A minibinder against a GLPGLI family protein

The target was a GLPGLI family protein from Flavobacteriia, with this sequence: MRKTIFLILILQSSLTFAQIQQYFFVDDVEVVEYLYVKICIGENGETISVTEIPERTTYKNKDIIQQIIEYRKGIDFLPGSKFSNQCFDYPFTIVNSKYESMTEMDSNCVAEFGKGKYRYINPEYRDVKIKRRKRKQIEKTKDSKSVYKIEWISPCNYVLTYLKVSKPEYEYLIGQKIDVKIIDVLENGNYVYYSNLSDRTYGFGEMEKL

The 67-residue binder started as: MILFFRLPDGEERTIRVFAIISNPDDIYSEEAKEIIIEFAIAIARSHGAKELSLSLNGVTYTFDLER

This is the structural model for those sequences.
């Protein structure tokens, strides 16, 4: 089968304020890998260059990397863009195509994952500490804390409701709900998830139980 | 979220987009919304779309892209 690239966009907050991330679905990753590029934008919003950042890139297939780079070179911002005359780092997320459907598992995930300590597998989020209890989840870094109510609405689907946030600019999130579906459990015990906050924001990732 | 494109010949396309919820505290700022919309417009133009529709935070946006 020919390698197939499907485009999915993801927002990431830490490196360029916010961004739409494009996901690519391929057959040559186990779960997820990353391509980081530096994008430079000209004075009229045009893309001047897209260059791989090898030290942050975990994906190995050079042919697909080049296809993604050429696709991104074809995307220009409008004149007057706030990105004009800037360079920024941009991650592409490369996902195994078996996860494209984002289908909740038919399993008893809550029996295994209803509580405990967890960590995101993505290296960029290693400092986030997750404590899950029967009815609450706490996520902490050195600089922030969020407290959620957790409710399992099916064996592999849980909802996080923001109860408390430590930063005033994020208080508007209180009461909002993140729907999380467990879509796979790996042989090493990690779970793969798809999450959705309202109708606009999605997440895909891998979670390790500690 | 889903980007809905309408092309000049009437063809409709959709592209699924994702936000990474690795730091959910950051994802709803007005600045982030503006950046998301700017990215979505740029992508739609690269596909030759004359119209883009998307939903953000319960609000539907539609843009006429002059195509």
């Amino acid at each position: 089968m020919r390698k197939t690239i499907f485009l999915i966009l993801i927002l990431q907050s830490s490196l360029t304020f916010a961004q739409i991330q494009q996901y690519f679905f391929v057959d040559d990753v186990e779960v997820v890998e990353y391509l980081y590029v530096k994008i430079c934008i000209g004075e009229n919003g045009e893309t001047i260059s897209v260059t791989e950042i090898p030290e942050r890139t975990t994906y190995k297939n050079k042919d697909i990397i080049q296809q993604i780079i050429e696709y991104r070179k074809g995307i220009d911002f409008l004149p007057g863009s706030k990105f004009s005359n800037q360079c920024f780092d941009y991650p592409f997320t490369i996902v195994n195509s078996k996860y494209e459907s984002m289908t909740e598992m038919d399993s008893n995930c809550v029996a295994e994952f209803g509580k405990g300590k967890y960590r995101y597998i993505n290296p960029e989020y290693r400092d986030v500490k997750i404590k899950r209890r029967k009815r609450k989840q706490i996520e902490k870094t050195k600089d922030s804390k969020s407290v959620y109510k957790i409710e399992w609405i099916s064996p592999c689907n849980y909802v996080l409701t923001y109860l408390k946030v430590s930063k005033p600019e994020y208080e508007y999130l209180i009461g909002q709900k993140i729907d999380v579906k467990i879509i796979d459990v790996l042989e090493n015990g990690n779970y793969v998830y798809y999450s959705n906050l309202s109708d606009r924001t999605y997440g895909f990732g891998e979670m390790e139980k500690l | 979220m889903i980007l809905f494109f309408r092309l000049p010949d009437g063809e409709e396309r959709t592209i699924r987009v994702f936000a990474i919820i690795s730091n959910p505290d950051d994802i709803y700022s007005e600045e982030a919304k503006e950046i998301i919309i700017e990215f979505a417009i740029a992508i739609a133009r690269s596909h030759g779309a004359k119209e883009l529709s998307l939903s953000l935070n319960g609000v539907t946006y539609t843009f006429d892209l002059e195509r």

The target site comprised a strand containing Gln19 to Tyr23, loops bearing Phe17, Phe77, Phe83 and Arg200, and the helical residues Tyr71 and Tyr172. All structures and binding effects described here were computed, not measured.

The first mutant, Phe18Thr + Ser22Pro, altered the second strand and following loop of a binder that could not yet be placed reliably on the target. The pair was expected to help and became the best design so far. Thr18 paired backbones with target Gln21, lay against Tyr23 and Tyr202, and hydrogen-bonded to the Tyr202 backbone. Pro22 met target Leu15 to Ala18. Threonine suits strands and proline stiffens loops, so either might have settled the interface.

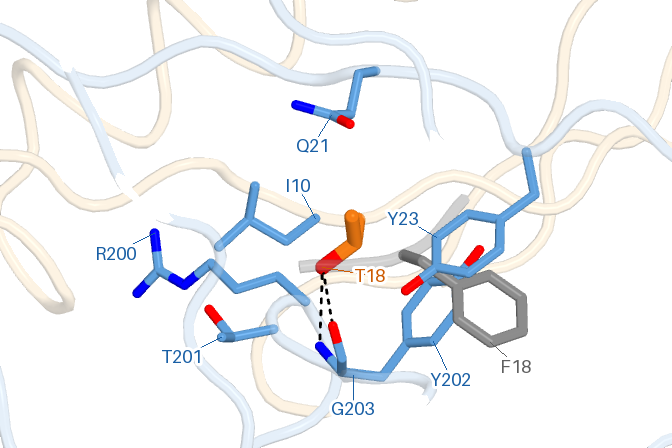
Phe18Thr, with the old side chain gray, the new one orange, and target residues including Gln21, Tyr23 and Tyr202 blue. Here and below, any dashes link polar atoms that lie close in one sampled model; the text counts only contacts that most of the models share.

Pro24Leu + His47Tyr replaced a proline resting on target Tyr172 and a histidine hydrogen-bonded to target Tyr71. It was expected to hurt and was set aside. Leu24 only grazed Tyr172, while Tyr47 touched Tyr71 without the hydrogen bond. Either loss could have mattered.

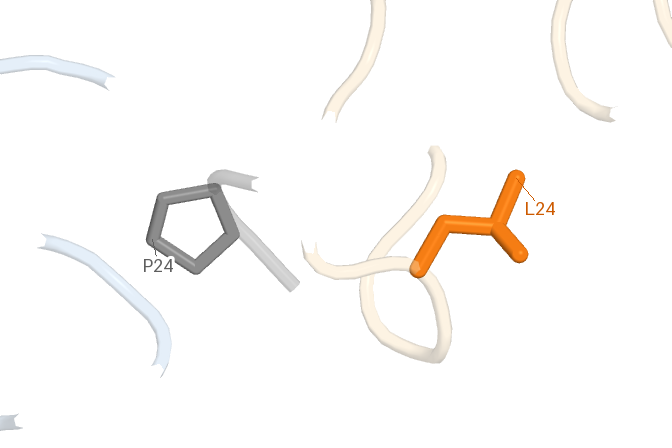
Pro24Leu, with the old binder laid onto the new pose and no target residue close enough to draw.

In Ala19Glu + Ala42Pro, the first alanine had paired backbones with target Arg200, and the second had touched target Phe77. These mutations were expected to hurt greatly. No reliable complex formed, perhaps because glutamate crowded the strand contact or proline disrupted the binder's second helix.

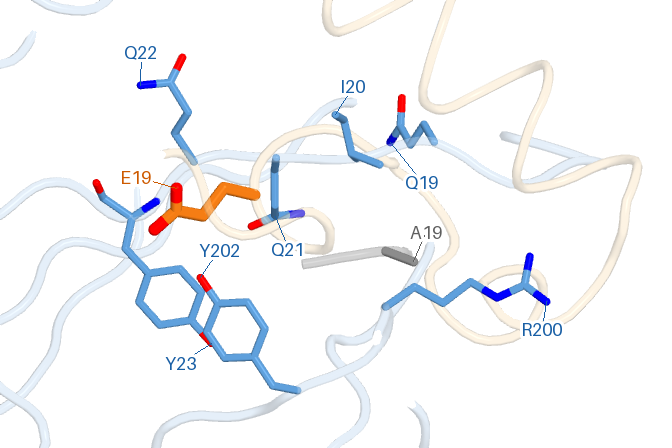
Ala19Glu laid onto the earlier pose, near target Gln19, Ile20 and Arg200.

Glu38Leu changed a helix residue that touched target Phe77 and hydrogen-bonded to Ser81. On its own, it was expected to hurt severely. The binder's placement became uncertain, suggesting that the polar contact, impossible for a leucine side chain, was important.

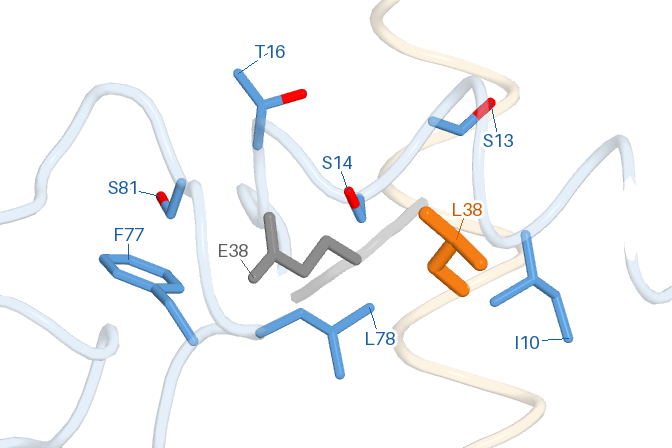
Glu38Leu near target Phe77, Leu78 and Ser81.

Thr18Arg + Ile27Val replaced the threonine bonded to target Tyr202 and an isoleucine lying against target Tyr172. The combination was expected to hurt. With no dependable arrangement to inspect, arginine's bulk and valine's shorter reach were only possible causes.

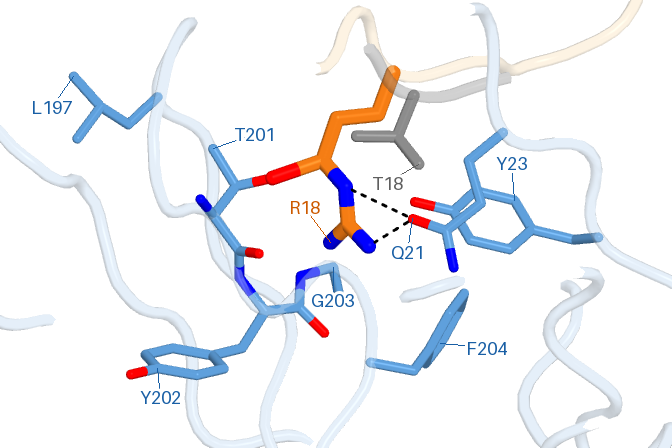
Thr18Arg near target Gln21, Tyr23 and Tyr202.

Next came Ile20Gln + Asp26Tyr. Binder Ile20 had paired backbones with target Gln19 and touched Gln21, whereas Asp26 had no steady partner. This mutant was expected to hurt, and it could not be positioned with confidence. Losing a hydrophobic, strand-favoring residue was a plausible cause, though the tyrosine could have contributed.

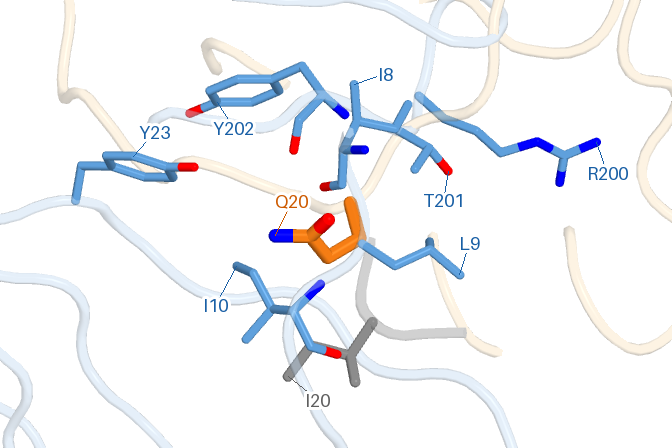
Ile20Gln laid onto the earlier pose, near target Ile10, Tyr23 and Tyr202.

Thr18Phe restored the starting residue in place of the threonine beside target Tyr23 and Tyr202. The reversal was expected to hurt. Phe18 kept the backbone pairing and reached target Tyr194, but lost the hydrogen bond to Tyr202. A small polar group apparently suited this spot better than a ring, despite the aromatic surroundings.

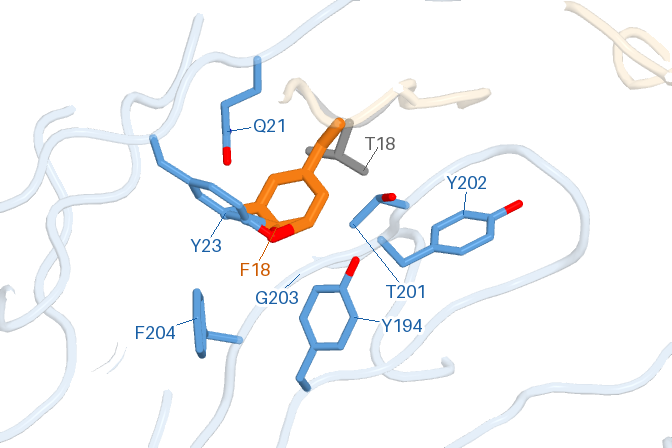
Thr18Phe among target Tyr23, Tyr194 and Tyr202.

Ile20His + Phe39Leu changed the isoleucine paired with target Gln19 and a phenylalanine nestled among target Gln19, Ile20, Phe77, Phe83 and Tyr90. Together they were expected to hurt badly. No trustworthy complex remained to show which mutation was responsible.

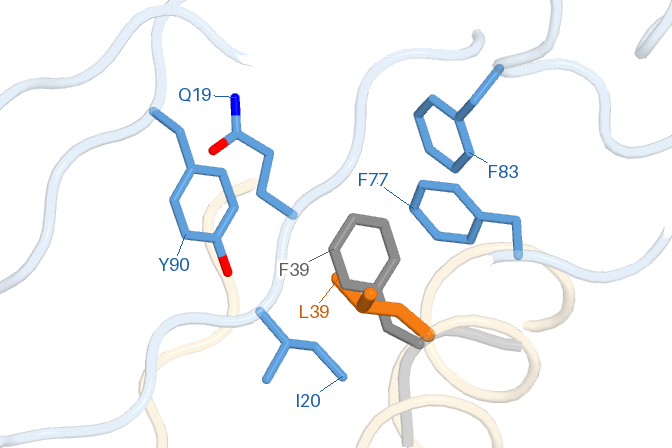
Phe39Leu near target Ile20, Phe77, Phe83 and Tyr90.

Phe39Glu put an acid in place of that same ring, between the target's strand and aromatic cluster. It was expected to help, and the mutant became the best design so far. Glu39 kept all the ring's neighbors except Tyr90 and hydrogen-bonded to the backbone of target Ile20. Satisfying that backbone group probably outweighed the lost aromatic packing.

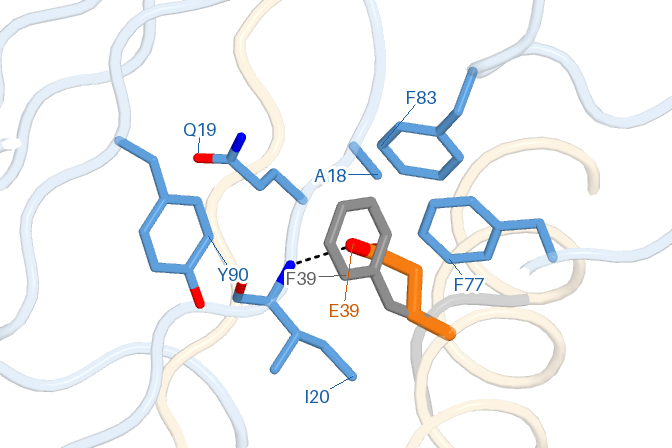
Phe39Glu near target Gln19, Ile20, Phe77 and Phe83.

On this background, Ala19Ile + Ala42Val enlarged the alanines facing target Arg200 and Phe77. The changes were expected to hurt greatly. The binder lost its defined position, as when these alanines were replaced before, suggesting that at least one site had little spare room.

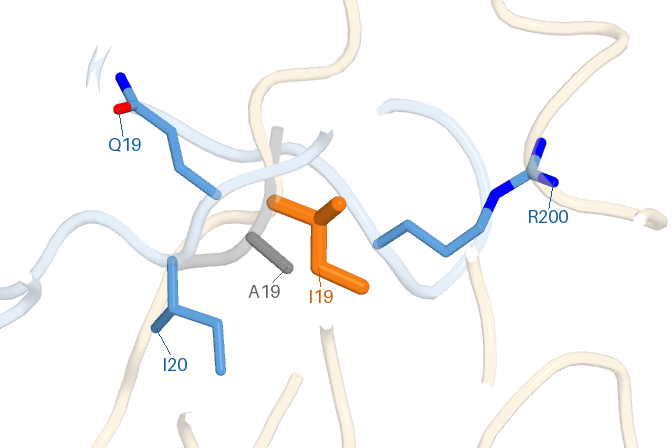
Ala19Ile near target Gln19, Ile20 and Arg200.

Thr18Phe + Ile35Glu replaced the threonine bonded to target Tyr202 and an isoleucine contacting target Phe17, Ala18, Lys82 and Phe83. This pair was expected to hurt severely. Glu35 gained a salt bridge to Lys82 and a hydrogen bond to the Ala18 backbone but left Phe83, while Phe18 again lacked threonine's bond. The new polar contacts apparently could not offset the losses.

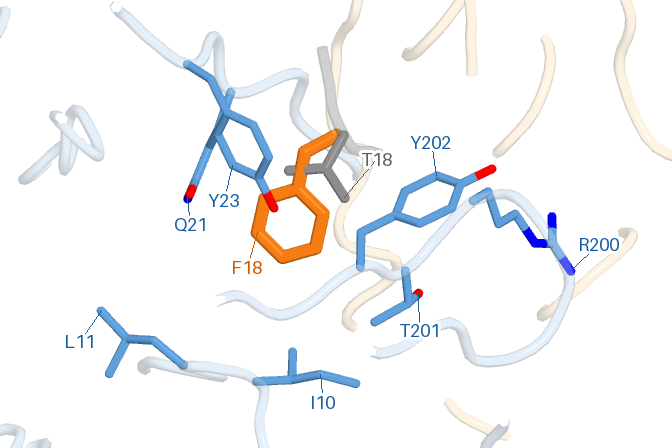
Thr18Phe near target Tyr23, Thr201 and Tyr202.

In Pro22Asp + Asn57Tyr, the proline had touched target Thr4, Thr16 and Phe17, and the asparagine's backbone had bonded to target Asp199. The mutant was expected to hurt. Asp22 hydrogen-bonded to target Phe17 and Tyr172, and Tyr57 to target Arg200, but the Thr4, Thr16 and Asp199 contacts disappeared. Proline's fit and rigidity may have been worth more than the added bonds.

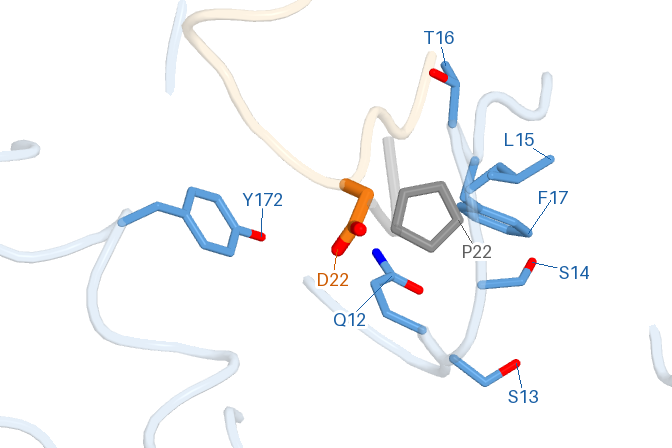
Pro22Asp near target Thr16, Phe17 and Tyr172.

Ile15Asn + Arg16Phe altered an isoleucine touching target Gln22 and an arginine that paired backbones with target Tyr23 and lay along Phe25 and Met102. It was expected to hurt a great deal. Asn15 hydrogen-bonded to Gln22, but Phe16 made only glancing contacts and lost the pairing, suggesting that this end of the strand had loosened.

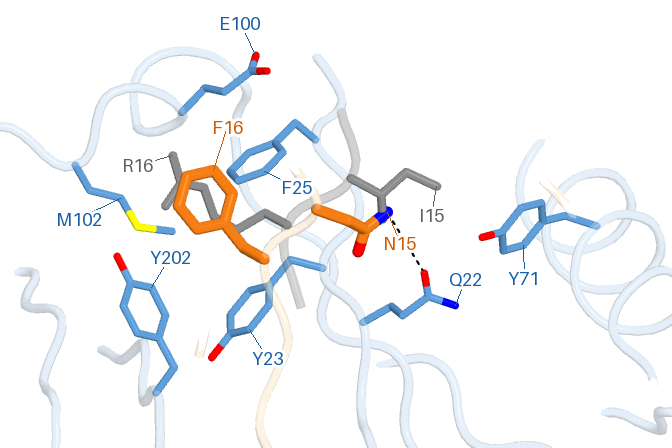
Ile15Asn + Arg16Phe near target Gln22, Tyr23, Phe25 and Glu100.

Pro24Glu + Leu56Phe changed residues resting on target Tyr172 and Arg200, respectively. Expected to help, the pair was carried into the best design so far. Both new side chains kept those partners, and the backbone of binder Ile21 gained a hydrogen bond to Tyr172. That bond, or a ring against arginine's positive charge, might have explained the gain.

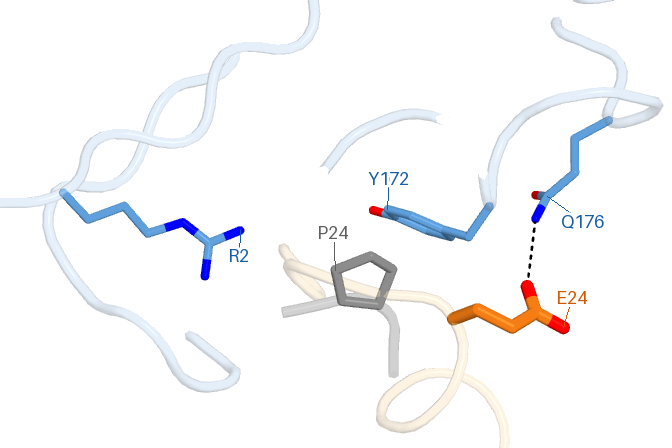
Pro24Glu near target Arg2, Tyr172 and Gln176.

Asp25Ala + Ile35Met replaced an aspartate with no steady target contact and the isoleucine against target Phe17, Ala18, Lys82 and Phe83. These mutations were expected to hurt. Ala25 merely brushed target Tyr172, Met35 lost Ala18, and binder Ile21 lost its bond to Tyr172. Branched isoleucine may have fitted better, although its effect was not isolated.

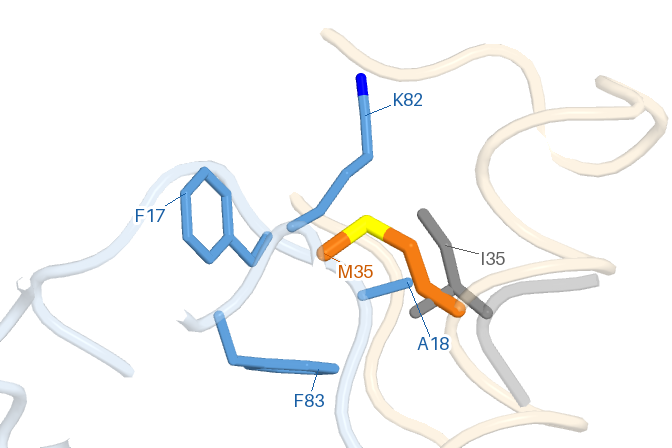
Ile35Met among target Phe17, Ala18, Lys82 and Phe83.

The best design overall carried Phe18Thr + Ser22Pro + Pro24Glu + Phe39Glu + Leu56Phe. It had a confidently modelled interface and was predicted to bind far better than the start. Its sequence was: MILFFRLPDGEERTIRVTAIIPNEDDIYSEEAKEIIIEEAIAIARSHGAKELSLSFNGVTYTFDLER

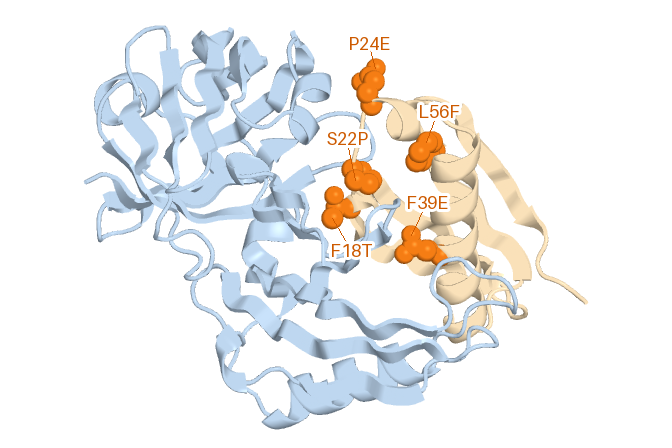
The final complex, with the target pale blue, the binder pale orange, and side chains that differ from the start as orange spheres.

The predictions favored a binder strand whose positions 16, 18 and 20 paired with target Tyr23, Gln21 and Gln19, beside a helix covering target Phe77 and Phe83. Single mutations gave the clearest preferences, all for hydrogen-bonding side chains: threonine over phenylalanine at binder position 18, glutamate over leucine at 38, and glutamate over phenylalanine at 39.

Paired mutations gave less certain support for the binder's Arg16, small residues at 19 and 42, isoleucines at 20 and 35, rigid Pro22, hydrogen-bonding His47, and Glu24 together with Phe56. The predictions argued against enlarging both alanines, disturbing the strand pairing, or trading well-placed polar groups for hydrophobic bulk simply because aromatic target residues lay nearby.